# Exploring a nanobody interface with a GntR family regulator

The target is a GntR family transcriptional regulator from Bacillota.

Target sequence: MFTIDVMSRVPVYEQLIKQVEDQVLKGIMKEGDKMPSVRSLSMELSTNPNTIQKAYMELDRRGILVSVPGKGSFISAEALKIVGNQSKEKLSDLKEIVRKLAYAGVSKSEITDMIEEVYKRI

Starting nanobody, numbered sequentially along the chain: QVQLQESGGGLVQAGGSLRLSCAASGSITDDTYMGWYRQAPGKQRELVAVIRRTVTLYADSVKGRFTISRDNAKNTVYLQMDSLRPEDTAVYYCNAWEYTPDWEQYWGQGTQVTVSS

The two are predicted to dock like this:
Amino acid sequence: MFTIDVMSRVPVYEQLIKQVEDQVLKGIMKEGDKMPSVRSLSMELSTNPNTIQKAYMELDRRGILVSVPGKGSFISAEALKIVGNQSKEKLSDLKEIVRKLAYAGVSKSEITDMIEEVYKRI
Amino acid sequence: QVQLQESGGGLVQAGGSLRLSCAASGSITDDTYMGWYRQAPGKQRELVAVIRRTVTLYADSVKGRFTISRDNAKNTVYLQMDSLRPEDTAVYYCNAWEYTPDWEQYWGQGTQVTVSS
């Protein structure tokens, strides 16, 4: 379900957050699905429980998880909408990147070709 | 600390509707979960629905029939119960907590919902 890249400059807890968000976006994790316990996931990934807890607390703060005493943490009904809105905010980042590439002389057709290639592989 | 007062319970025929309210007072923040549990005679207390801000979770048995909502101005959470069935008969408890290491929970006294055939 989850993997850790110890060579990445991205902190482990952020790697976990992004994997959860990605699985929600792709429909692999759905509303009401139960997350592994902090202890269980810590053992599976050989990762400090505090790191797992940090990831779960941040996902809870974002509203992607709902945390219920004695039952654990679950994918919220709003998780897909929340993650989808985060993805749409990346359109602003994309506009800025495209603007910088245009100033550097990258043609519109080069960018459009790249976009078509990406969509073909989806 | 946190005091919870339920209202809106009663007797209703199957297929009918009820709206439960839970007024909260005390140390409530935007990060406080509020929700509903229910307990039928001889059964364990079970989760019905929870809300924090606009984020929700429902038990499978009530999805599509029950809607939880929150009025932050009144510190009140509501449970709209539609298409009621006799198996929904239970004492409904309001509950509040925060996701912290201590998991401190607060409970109301409960309100009876009875659904007749």

All structures here are computed models of the target with its binder, and every binding outcome is a prediction drawn from them, not a measurement.

## The CDR2 and CDR3 loops

Q: What happens when the binder changes from T to F at position 56 and from Y to G at position 99?

A: This variant is predicted to impair binding severely. In the starting binder, T56 hydrogen-bonds to the target's A77 and E78, while Y99 bonds to the target's Q53 and rests against M57, D60 and S67. Phenylalanine lacks threonine's hydroxyl and glycine has no side chain, so either mutation could be costly. The variant cannot be placed reliably on the target, and the starting design remains the current lead.

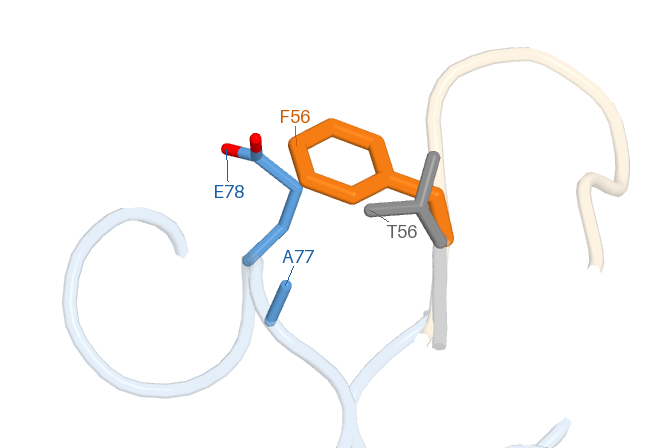
T to F at binder position 56 beside target A77 and E78, with the old side chain gray, the new one orange and target residues blue. Throughout, dashed lines are the polar contacts of just the one model drawn; the text counts only contacts that most of the models share.

Q: How does the binder fare with W to L at position 97 and W to I at position 103?

A: A large reduction in affinity is expected. Both tryptophans lie against the target's V68 and P69, and W97 also hydrogen-bonds to the backbone of target S67. The replacements are hydrophobic but offer neither a broad ring nor a side-chain donor, which may explain why no dependable model of the complex emerges. Both mutations are dropped.

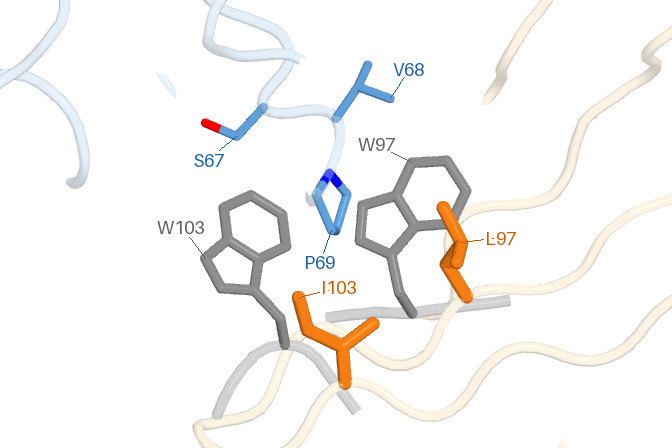
W to L at binder position 97 and W to I at position 103, with target S67, V68 and P69.

Q: What about V to M at position 55 together with Y to F at position 99?

A: Predicted binding is essentially unchanged, so the current lead stays. Binder residue 55 trades target G63 for V66 and E78. F99 gives up the bond to target Q53 but keeps its other contacts and adds target Y56, suggesting that the hydroxyl is dispensable. Elsewhere, binder R53 gains a bond to the backbone of target R61, while binder T56 loses its bonds to E78, so gains and losses may cancel.

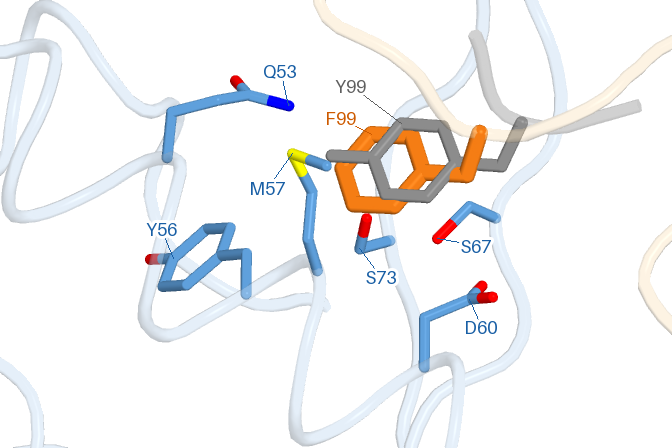
Y to F at binder position 99, with target residues including Q53, Y56, M57 and D60.

Q: What follows from L to A at position 57 and Y to E at position 99?

A: The pair is predicted to destabilize the complex greatly and is set aside. Binder L57 normally sits against target V66 and F74, a hydrophobic patch that alanine may be too short to cover. Glutamate at 99 would bring a negative charge near target D60. Both explanations are tentative, since the variant has no trustworthy modeled position.

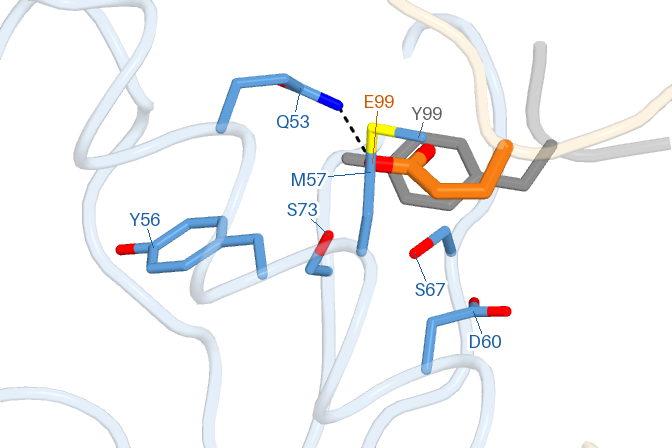
Y to E at binder position 99, with target residues including M57, D60 and S67.

Q: Suppose the mutations are L to I at position 57 and W to R at position 97?

A: Binding is predicted to diminish sharply, leaving the current lead in place. Isoleucine branches closer to the backbone and may fit target V66 and F74 differently. Arginine puts a flexible, charged chain where a ring covered target V68 and P69. With the docking uncertain, neither can be singled out.

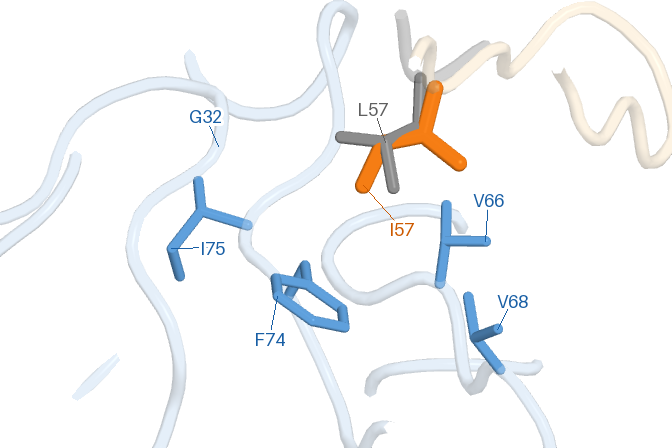
L to I at binder position 57, with target residues including V66, V68 and F74.

Q: What does V to A at position 55 do alone?

A: It is expected to enhance affinity, and this variant becomes the current lead. Alanine touches target G63 just as valine did, while binder Y33 gains contact with target S67, and binder T56 with target E78. A smaller side chain may let the surrounding surfaces settle closer together.

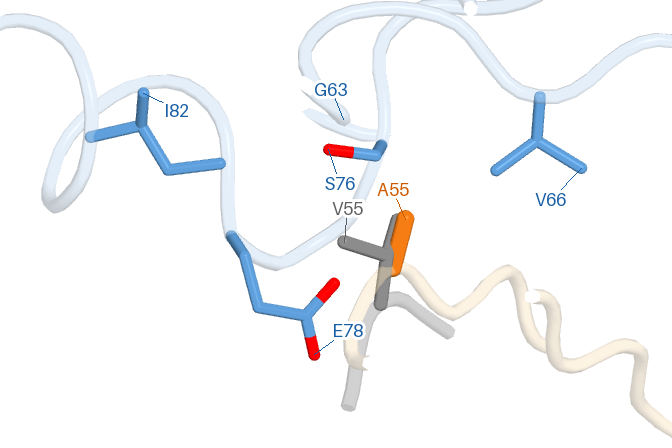
V to A at binder position 55, with target residues including G63, V66 and E78.

Q: With A55 in place, what is the effect of T to Y at position 56?

A: The mutation is predicted to impair binding severely and is not kept. The new tyrosine retains the backbone-to-backbone bond with target A77, still bonds to E78 and lies against both. However, the backbone hydrogen bond that T56 made to E78 disappears. Compact threonine may allow a geometry that a bulky ring disturbs, although the contact changes look modest for so large an effect.

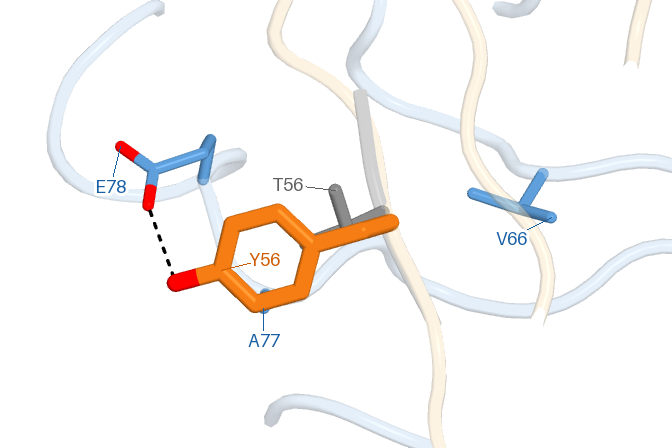
T to Y at binder position 56, with target V66, A77 and E78.

## Around target D60, S67 and E78

Q: How does the complex respond to Y to R at position 33 and W to Y at position 103?

A: Strong destabilization is predicted, so the current lead holds. Binder Y33 hydrogen-bonds to target D60 and the S67 backbone, and leans on D60, V66 and S67. Arginine replaces all this with a salt bridge to D60. Binder residue 103, meanwhile, loses target S67 and V68 and keeps only P69. An attractive charge pair apparently cannot repay the combined losses.

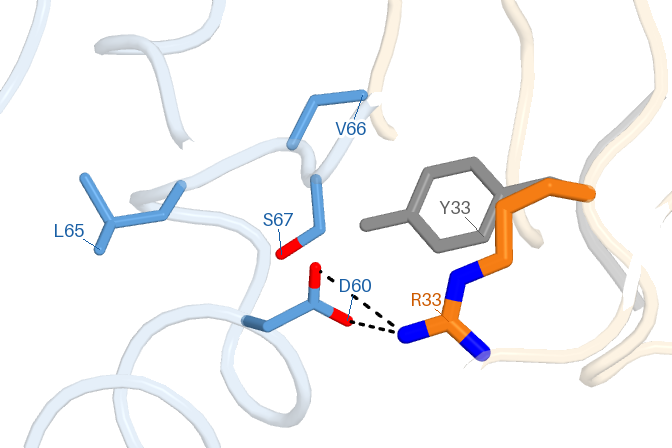
Y to R at binder position 33, with target D60, L65, V66 and S67.

Q: What comes of T to G at position 54 with T to N at position 56?

A: This variant is expected to reduce affinity and is discarded. Binder residue 54 only grazes target E78 in either form. N56 preserves the backbone pairing with target A77 but loses threonine's bonds and packing with E78. That loss is a plausible cause, though glycine could also loosen the loop.

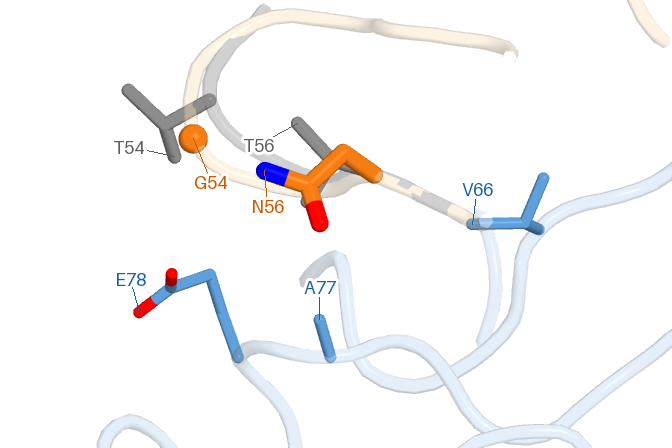
T to G at binder position 54 and T to N at position 56, with target V66, A77 and E78.

Q: And T to N at position 54 with W to Y at position 97?

A: Together they are predicted to boost binding, and both join A55 in the current lead. N54 remains at the fringe of target E78. Y97 maintains the bond to the target's S67 backbone and packs against S67 and P69, where tryptophan covered V68 and P69. Tyrosine likewise combines a ring with a donor, which may suit this site. Still, binder Y33 and V50 lose packing against target S67 and V66 respectively, and the contacts do not clearly explain the gain.

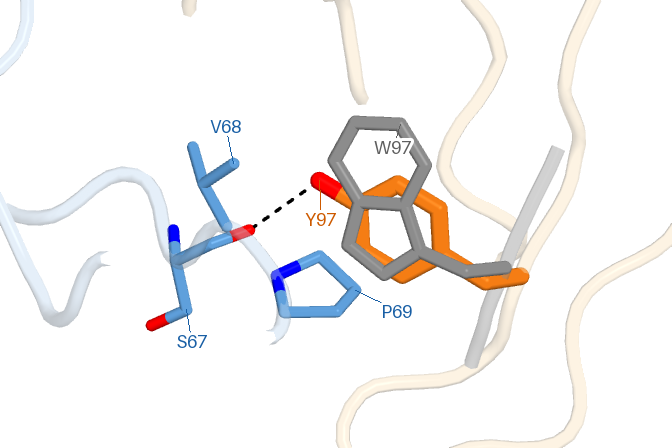
W to Y at binder position 97, with target S67, V68 and P69.

Q: What if the binder now takes Y to Q at position 33 and Y to R at position 97?

A: Affinity is expected to fall steeply, and neither mutation is retained. Q33 still bonds to the target's S67 backbone but lets go of D60 and V66. R97 touches only target P69. Binder R52 also loses its bond to the D60 backbone, and Y99 slips away from target M57 and S67, suggesting that the disturbance spreads across the interface.

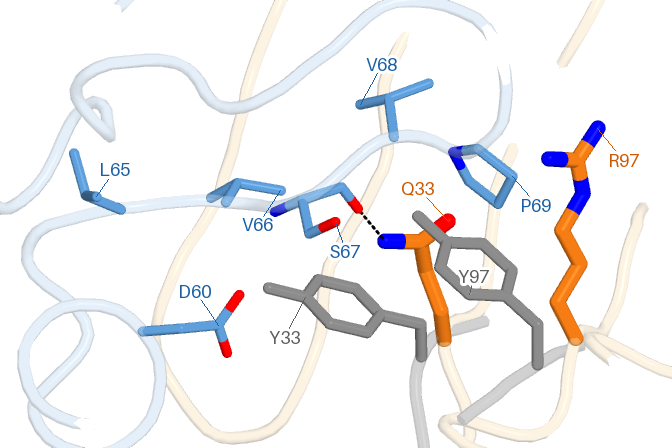
Y to Q at binder position 33 and Y to R at position 97, with target residues including D60, V66, S67 and P69.

Q: How do Y to H at position 33 and T to P at position 100 compare with the current lead?

A: They are predicted to improve binding, making this variant the current lead. Of tyrosine's contacts, H33 keeps only the hydrogen bond to target D60. P100 brushes target Q53 and M57, where threonine had no lasting contact. Binder V50 regains target V66, and binder R52 now rests on target R61 and bonds to its backbone. The smaller ring may make room for these neighbors, or proline may stiffen CDR3; their contributions cannot be separated.

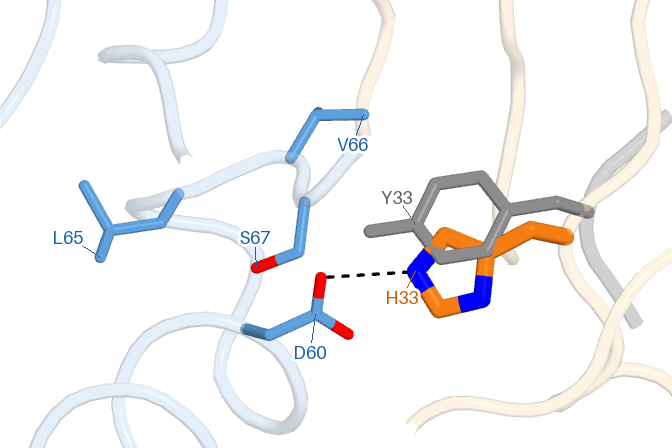
Y to H at binder position 33, with target D60, L65, V66 and S67.

## The interface rim and the CDR3 aromatics

Q: What results from M to L at position 34 and N to A at position 54?

A: Expected affinity stays about level, and the current lead is kept. Binder residue 34 has no persistent target contact before or after, and residue 54 still only skims target E78. Such peripheral positions probably have little direct influence.

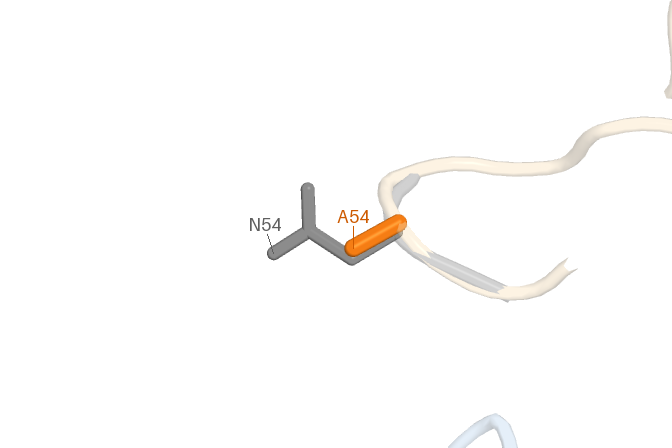
N to A at binder position 54, with no target residue near enough to be drawn.

Q: What happens with Y to L at position 99 and W to L at position 103?

A: The complex is predicted to be about as stable as before, so the current lead stands. L99 keeps target D60 and S67 but loses M57. L103 gives up tryptophan's steady contact with target S67, V68 and P69. That packing seems less important than it looks, hinting that the earlier variants involving position 103 suffered more from their accompanying mutations.

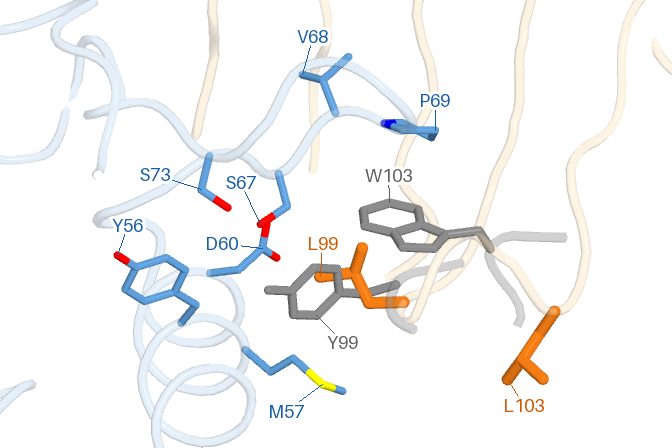
Y to L at binder position 99 and W to L at position 103, with target residues including M57, D60, S67, V68 and P69.

Q: What does Y to F at position 97 do by itself?

A: It is predicted to diminish binding, so tyrosine stays. In the current lead, Y97 lies against target S67, V68 and P69 and hydrogen-bonds to the S67 backbone. Phenylalanine loses that bond and the V68 contact. Because only a hydroxyl is removed, the result suggests that this group helps anchor the ring.

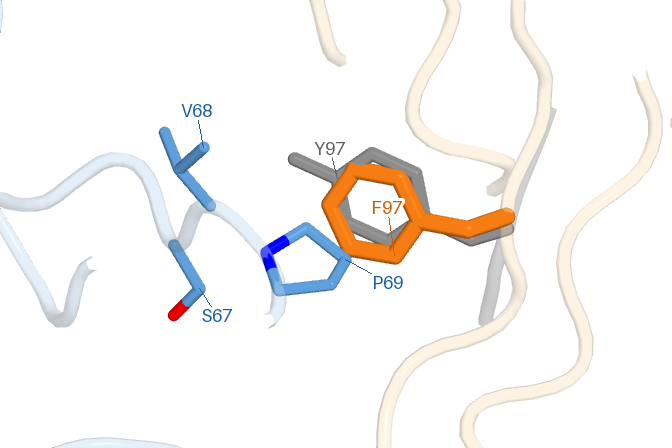
Y to F at binder position 97, with target S67, V68 and P69.

Q: What about Y to P at position 58 with Y to L at position 99?

A: No appreciable change in binding is predicted, and the mutations are not adopted. Binder residue 58 goes from no regular contact to a faint touch on target E31 and A77. L99 holds target M57 and D60, while both it and binder W103 lose S67. Position 99 again appears to accept a sizable nonpolar side chain without a ring.

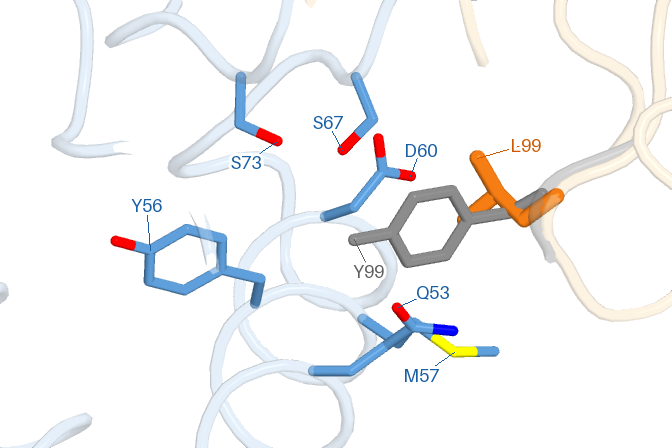
Y to L at binder position 99, with target residues including M57, D60 and S67.

## The whole interface

The best design carries Y to H at position 33, T to N at position 54, V to A at position 55, W to Y at position 97 and T to P at position 100. Together these are predicted to improve binding greatly over the start, and the interface is modeled with confidence.

Final sequence: QVQLQESGGGLVQAGGSLRLSCAASGSITDDTHMGWYRQAPGKQRELVAVIRRNATLYADSVKGRFTISRDNAKNTVYLQMDSLRPEDTAVYYCNAYEYPPDWEQYWGQGTQVTVSS

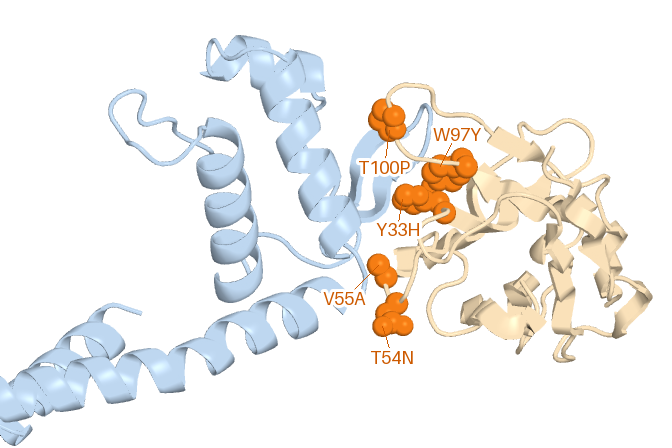
The final complex, with the target pale blue, the binder pale orange and side chains that differ from the start as orange spheres.

The predictions favor a binder that pairs well-placed hydrogen bonds with nonpolar packing. Single mutations give the clearest guidance: threonine at 56 against target A77 and E78, small alanine at 55 beside target G63, and a ring with a hydrogen-bond donor at 97 for the target's S67 backbone.

Around target D60, the models favor binder H33, tested only alongside P100, with R52 supplying a salt bridge. Binder L57 covers target V66 and F74, though its importance is never isolated. Position 99 accepts tyrosine, phenylalanine or leucine, and positions 34, 54, 58 and 103 show some tolerance.

The predictions argue against tyrosine at 56 and phenylalanine at 97. Less directly, paired mutations warn against phenylalanine or asparagine at 56, arginine or glutamine at 33, alanine or isoleucine at 57, leucine or arginine at 97, and glycine or glutamate at 99.